A proline flanked by phenylalanines marks the site considered here on an ester cyclase from Afipia. Its loop, a second loop and nearby helices present a surface of hydrophobic side chains and exposed backbone to a nanobody of 116 residues. Nothing here has been measured: every structure and every effect on binding is a computed prediction.

The target sequence is: MSQPVSSTRRGFLIALALAGSVTQAFAQNTGAHLEANKAVVRTVIEEVQRDGNFANFEKLFAASYVDRTAFPGFANDREGTRNVYLTLRKAFPGFRAVIHRQVAEGDLVTSHKTYHGKHLGEFNGVAPTGRDITFEAIDIMRVRDGQITDHWGVTDIGSLMRQISAR

The starting nanobody is: EVQLQASGGGLVQAGGSLRLSCAASRSVSSFSFVGWYRQAPGKQRELVASINFGGYINYPDSVKGRFAISRDNAENTVYLQMNSLKPEDTAVYYCNTKLGYDRSFWGQGTQVTVSS

Backbone model:
């Protein structure tokens, strides 16, 4: 019966330590993982979409990257995504993204953004209008091993086209 | 909604040329994507030319160098110039436009027949 008392006392302390360790590891692992993933996505938005800085593009996007919602006629890989932003930046000097909110769960990061720019280059066959433009996007990026592997998004490209087509 | 009217099909001898036109009921510049597809007897519809809002033009290898897509914003019209036509190009040709990602609009088809 000394074994049951010691085992019970030791088992209770082990169970509390295990429960505490699992709870603490779960909370830290979840929190730290989510914040690291948000930081990767924030870095992409700030370097590429806000600043037009592609120096770290292939470091931030995995070689296996797939855009699951690529615009028709753009490739669904890293180069397709690069080309979308180069297209926008060419037509809208001063193109930049503003993050409104980000949420993370599991390996996914959702971002709500507004894009801004001035229509100073040809876009979709439309000559420069000089107009300031703004349009919204919501996207989801999967992050694995510090790199973006997948993208789903809705970008209000229709609003952009209406803004530059109005005469 | 969006209405598309394709025309310019017909009978042509191998080696000949045709120009297809697709008139749109709204500005061609309002579409994120414009394209031409074809469907031959017993085959699935396939893309033969497209241009998107980035100015990227795509052709499958079967028509590359022979077909050219273009658009005329002033006429709200999309064109397909088809040169060096082969009997294998015989199909019904359709124009397509997209708003945003996937909202597609289709014109009625125009028959192209290439005789040997």
């Amino acid at each position: 019966m000394s074994q049951p008392v010691s085992s019970t006392r030791r088992g209770f302390l082990i169970a509390l330590a295990l429960a505490g360790s699992v709870t603490q590891a779960f909370a830290q692992n979840t929190g730290a993982h989510l914040e690291a993933n948000k930081a990767v996505v924030r870095t992409v938005i700030e370097e590429v979409q806000r600043d037009g800085n592609f120096a770290n593009f292939e470091k931030l996007f995995a070689a296996s990257y797939v855009d699951r919602t690529a615009f028709p006629g753009f490739a669904n890989d890293r180069e397709g995504t690069r080309n979308v932003y180069l297209t926008l930046r060419k037509a809208f000097p001063g193109f930049r993204a503003v993050i409104h909110r980000q949420v993370a769960e599991g390996d996914l990061v959702t971002s709500h953004k507004t894009y801004h720019g001035k229509h100073l280059g040809e876009f979709n066959g439309v000559a420069p209008t000089g107009r300031d433009i703004t349009f919204e996007a919501i996207d989801i990026m999967r992050v694995r091993d510090g790199q973006i592997t997948d993208h789903w998004g809705v970008t209000d490209i229709g609003s952009l086209m209406r803004q530059i087509s109005a005469r | 909604e969006v209405q598309l009217q394709a025309s310019g099909g017909g009978l042509v001898q191998a080696g000949g040329s045709l120009r297809l036109s697709c008139a749109a009921s709204r500005s061609v510049s309002s579409f994120s994507f414009v394209g031409w597809y074809r469907q031959a007897p017993g085959k699935q519809r396939e893309l033969v030319a497209s241009i998107n809002f980035g100015g990227y033009i795509n052709y499958p290898d079967s028509v590359k160098g022979r077909f050219a897509i273009s658009r005329d914003n002033a006429e709200n019209t999309v064109y397909l110039q088809m040169n060096s036509l082969k009997p294998e190009d015989t199909a019904v040709y359709y124009c397509n436009t997209k708003l945003g990602y996937d909202r597609s609009f289709w014109g009625q088809g125009t028959q192209v027949t290439v005789s040997s």

Residues are numbered sequentially along each chain, without an antibody numbering scheme. At the outset, the nanobody's CDR2 lies against the target loop that carries F71, P72, G73 and F74, with CDR1 and CDR3 also making contact. Framework residues R71 and N73 of the nanobody hydrogen-bond to the target's N124 and the backbone of its G125, respectively. Each mutation is made in the nanobody and compared with the template, the best design up to that point.

Y101→F, in CDR3, is predicted to be unfavorable. The tyrosine packs against the target's T69, F71 and V154, and hydrogen-bonds to T155 and to the backbone of G153 and T155. Phenylalanine keeps only the T69 contact. Since the two differ by a single hydroxyl, that group probably both supplies polar bonds and holds the ring in place. The template retains tyrosine.

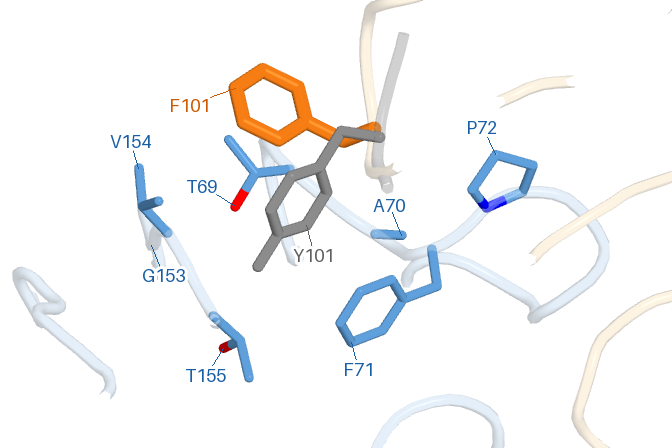
Y101→F near the target's T69, F71 and G153 to T155, with the old side chain in gray, the new in orange and target residues in blue. These views use one predicted model apiece and draw its polar contacts as dashes; a bond that most other predictions lack is treated as absent in the text.

For F53→M, in CDR2, the computed verdict is a large loss. The phenylalanine sits among the target's F71, F74, T87, F123, N124, I157 and M161, bridging both loops and the helices. With methionine, the complex cannot be modelled reliably. Hydrophobicity alone appears insufficient, perhaps because a flexible chain cannot reproduce the broad, rigid face of a ring.

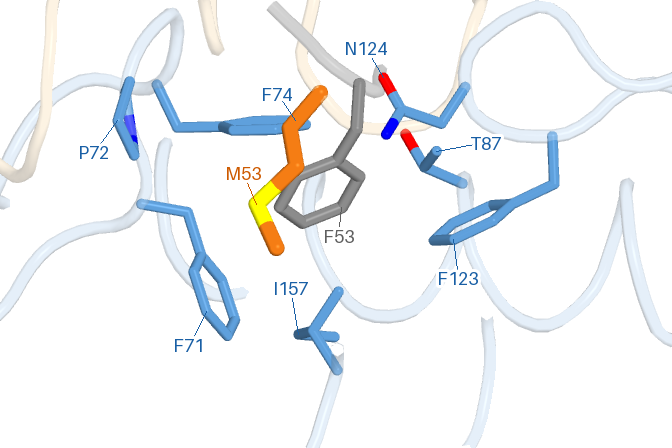
F53→M among the target's F71, F74, T87, F123, N124 and I157.

Predicted binding after F53→S is sharply reduced. Again no dependable arrangement of the two proteins emerges, so new contacts cannot be described. A small polar serine would presumably leave the ring's space unfilled and put a hydroxyl in largely nonpolar surroundings.

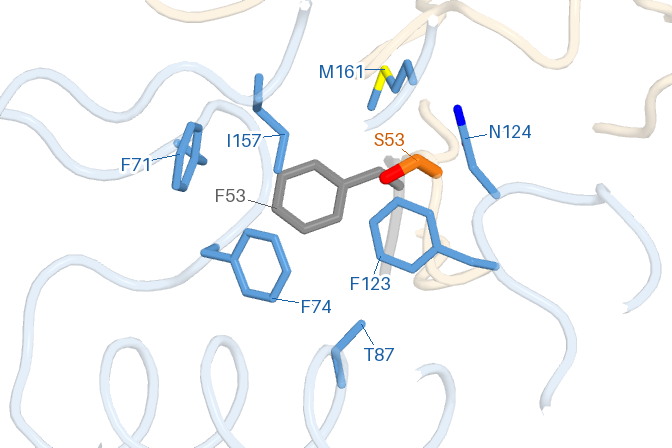
F53→S, overlaid on the template's pose, with the target's F71, F74, F123, I157 and M161.

According to the model, N52→F probably lowers affinity a great deal. This CDR2 asparagine hydrogen-bonds to the target backbone at P72 and G73 and rests against G73 and F74. The mutant's binding mode is uncertain, but phenylalanine cannot form those bonds and may be too bulky so close to the loop. Asparagine stays.

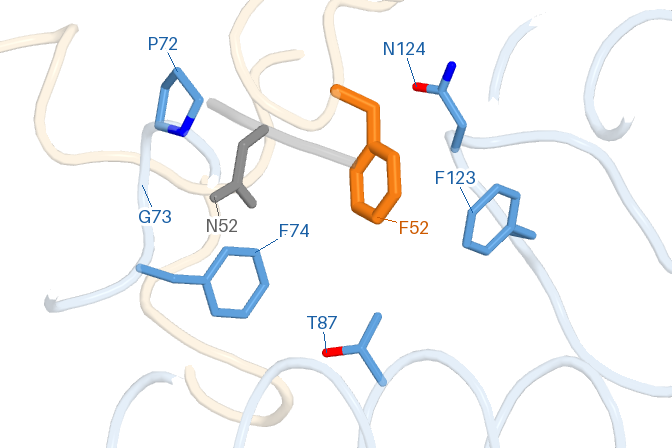
N52→F beside the target's P72, G73 and F74.

F53→A is expected to impair binding severely, and it too yields no trustworthy complex. Alanine removes the ring without introducing a polar group, which suggests that serine's hydroxyl is not the main difficulty. What methionine, serine and alanine all lack is the aromatic ring. The starting design remains the template.

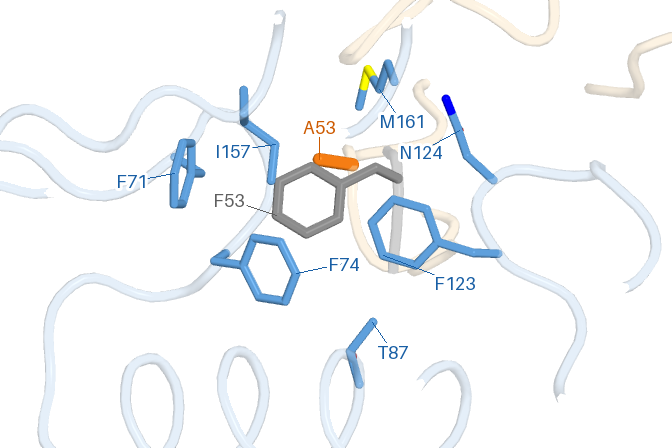
F53→A, superimposed on the template's pose, amid the target's F71, F74, F123, I157 and M161.

With N58→K, in CDR2, predicted affinity goes up. The asparagine hydrogen-bonds to the backbone of the target's G73, whereas lysine only grazes that residue. Elsewhere, the nanobody's S29 gains a hydrogen bond to the target's S165. The local contacts do not explain the gain, although the distant bond may reflect a small shift of the whole nanobody. This mutant becomes the template.

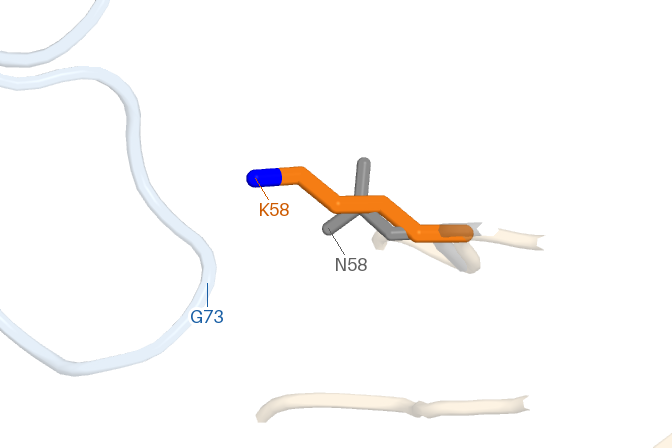
N58→K next to the target's G73.

F33→Y, in CDR1, is unfavorable in the prediction. In the current template, the phenylalanine lies against the target's P72 and G73; tyrosine keeps only P72. Aromatic faces pair well with proline rings, and the added hydroxyl, which finds no hydrogen-bond partner on the target, may disturb that fit. Phenylalanine is kept.

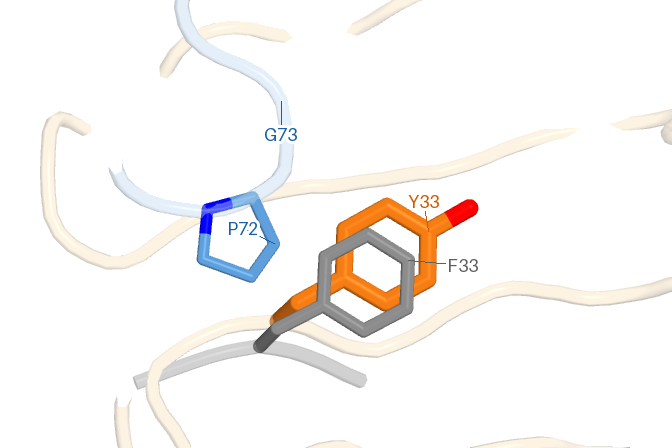
F33→Y alongside the target's P72 and G73.

The modelled verdict on S32→T, also in CDR1, is a gain. Serine brushes the target's P72 and M161, and threonine extends this light contact to I157. The nanobody's Y101 meanwhile loses its packing on the target's T155 and one hydrogen bond to it. The extra methyl group plausibly suits these nonpolar neighbors, though such faint contacts make the explanation tentative. T32 joins K58 in the template.

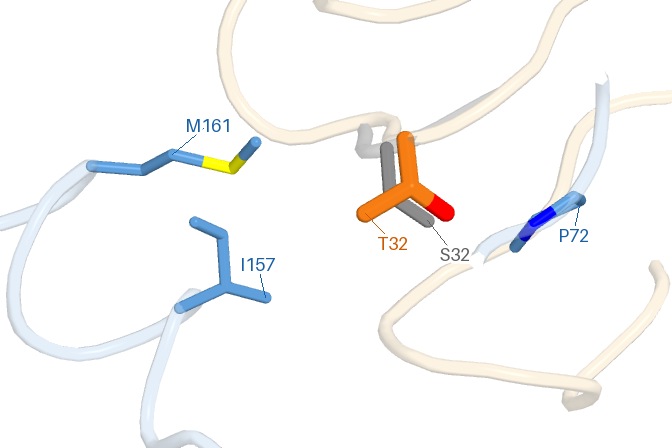
S32→T near the target's P72, I157 and M161.

Binding after Y101→S is predicted to be greatly reduced. The tyrosine still packs on the target's T69, F71 and V154 and bonds to the backbone of G153 and T155, but serine makes no lasting contact. The nanobody's F53 also loses the target's I157 and M161. New contacts from its K58 to the target's G73, and its R71 to the N124 backbone, do not compensate. Together with Y101→F, this suggests that the position needs both the ring and a hydroxyl held at its tip.

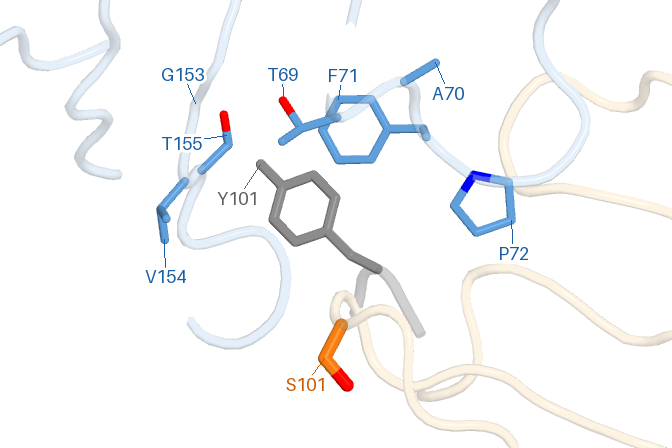
Y101→S with the target's T69, F71 and G153 to T155.

In the model, F53→A probably lowers affinity steeply when repeated on the template carrying T32 and K58. The phenylalanine has the same target neighbors as before, and the alanine mutant again has no reliable placement. The two adopted mutations evidently do not relieve the dependence on this ring.

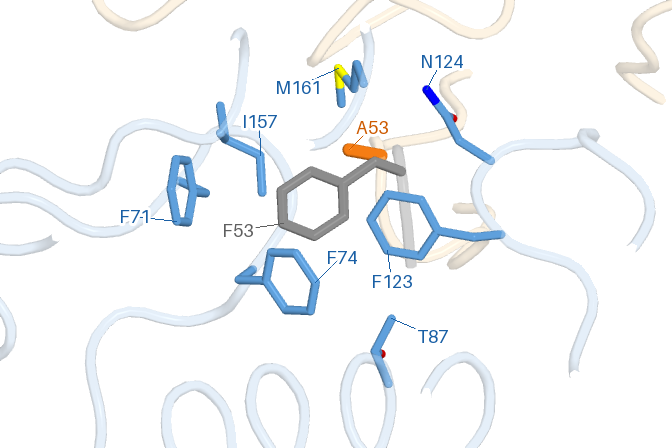
F53→A, laid onto the template's pose, with the target's F71, F74, T87, F123, I157 and M161.

S30→H, in CDR1, is expected to impair binding heavily. Serine lightly touches the target's N124 and M161. Histidine packs against M161, but the nanobody's F53 loses both that residue and I157. The larger side chain may push the nanobody away from this helix, gaining a peripheral contact at the expense of central ones. Serine is retained.

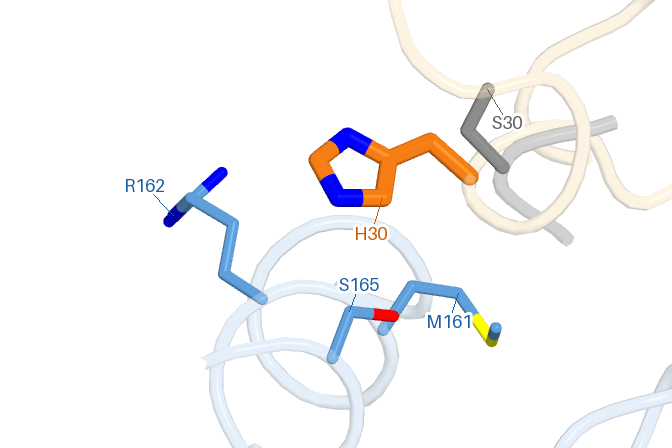
S30→H beside the target's M161, R162 and S165.

G54→F, in CDR2, sends predicted affinity up. Glycine scarcely reaches the target's F74 and T87, whereas phenylalanine packs against F71, F74, L88 and F123, apparently filling vacant hydrophobic space. The interface adjusts around it: the nanobody's T32 gains the target's F71, and its Y101 gains P72. In exchange, its F31 gives up a backbone hydrogen bond to the target's N124, and its N52 loses both bonding and packing with G73. The buried ring seems to outweigh these losses, and F54 enters the template.

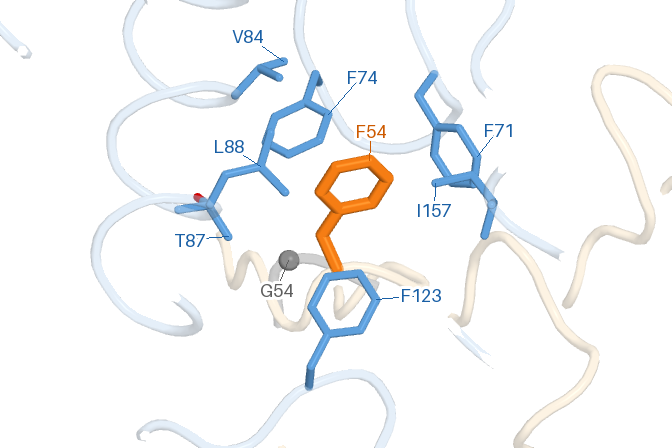
G54→F among the target's F71, F74, T87, L88 and F123.

K98→T, in CDR3, has no appreciable predicted effect. By this stage the lysine makes only marginal contact with the target's P72, and threonine has no persistent contact at all. The position appears to contribute little to the interface, and the template keeps lysine.

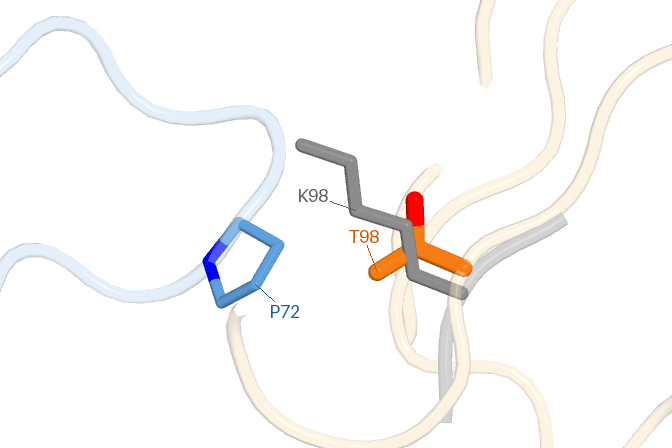
K98→T near the target's P72.

The computed verdict on F54→Y is neutral. Tyrosine meets the same target residues as phenylalanine: F71, F74, L88 and F123. The ring is preserved, and the hydroxyl seems to be accommodated without making a bond to the target. The template is unchanged.

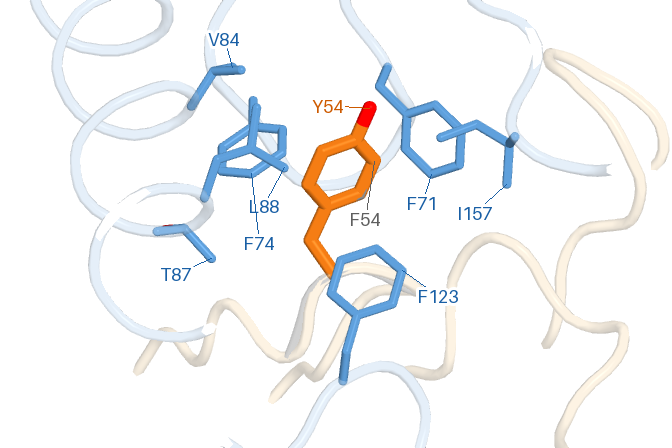
F54→Y surrounded by the target's F71, F74, L88 and F123.

Modelled binding after F54→L is much reduced. Leucine also reaches the target's F71, F74, L88 and F123, but its neighbors suffer: the nanobody's T32 loses the target's F71, and its F53 loses F123 and N124. Since phenylalanine and tyrosine perform alike and glycine less well, a flat aromatic ring probably fills this space while keeping adjacent residues seated, as a branched aliphatic chain does not. Phenylalanine stays.

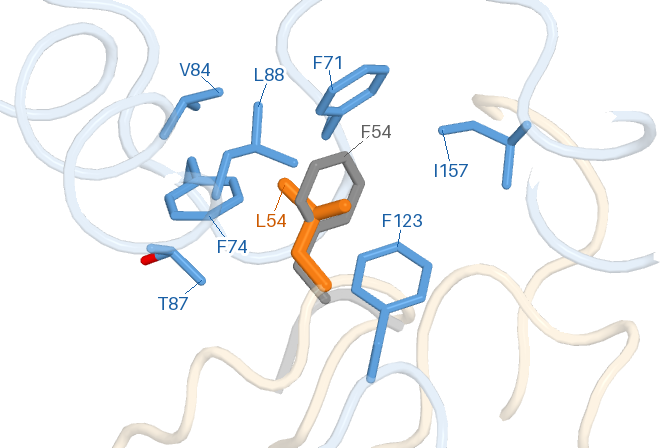
F54→L surrounded by the target's F71, F74, L88 and F123.

The best design overall is S32→T/G54→F/N58→K, which is predicted to bind far better than the starting nanobody and has a confidently modelled interface.

Its sequence is: EVQLQASGGGLVQAGGSLRLSCAASRSVSSFTFVGWYRQAPGKQRELVASINFFGYIKYPDSVKGRFAISRDNAENTVYLQMNSLKPEDTAVYYCNTKLGYDRSFWGQGTQVTVSS

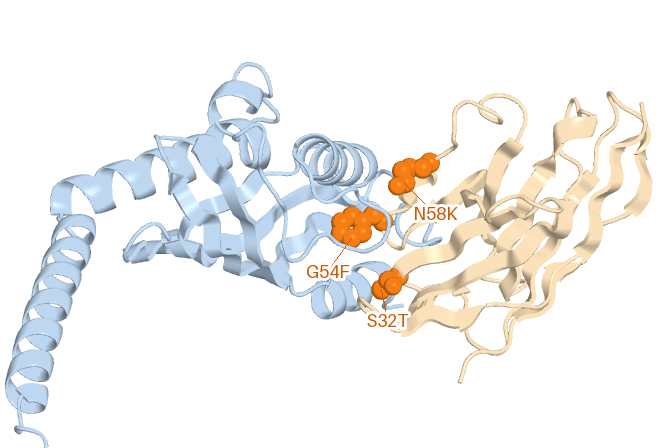
The whole final complex, with the target in pale blue, the nanobody in pale orange and the side chains from S32→T/G54→F/N58→K as orange spheres.

Against this target, the predictions favor adjacent aromatic rings in CDR2. Phenylalanine at nanobody position 53 engages the target's F71, F123, N124, I157 and M161, while phenylalanine or tyrosine at 54 fills the space bounded by F71, F74, L88 and F123. Around this core, they favor asparagine at 52 to bond with the target's P72 backbone, phenylalanine at 33 against the proline loop, and threonine at 32. Tyrosine is preferred at 101, although its hydrogen bonds no longer feature in the final model. Lysine is favored at 58 for unclear reasons, and 98 tolerates threonine. The nanobody's S29, R71 and N73 bond to the target's N124, and its Y56 to N83, but their importance is untested.

The predictions argue against nonaromatic side chains at 53 and 54, added bulk at 30 or 52, a hydroxyl on the ring at 33, and removal of the hydroxyl or ring at 101. They also caution against new peripheral contacts that come at the cost of the packing between the nanobody's F53 and the target's hydrophobic surface.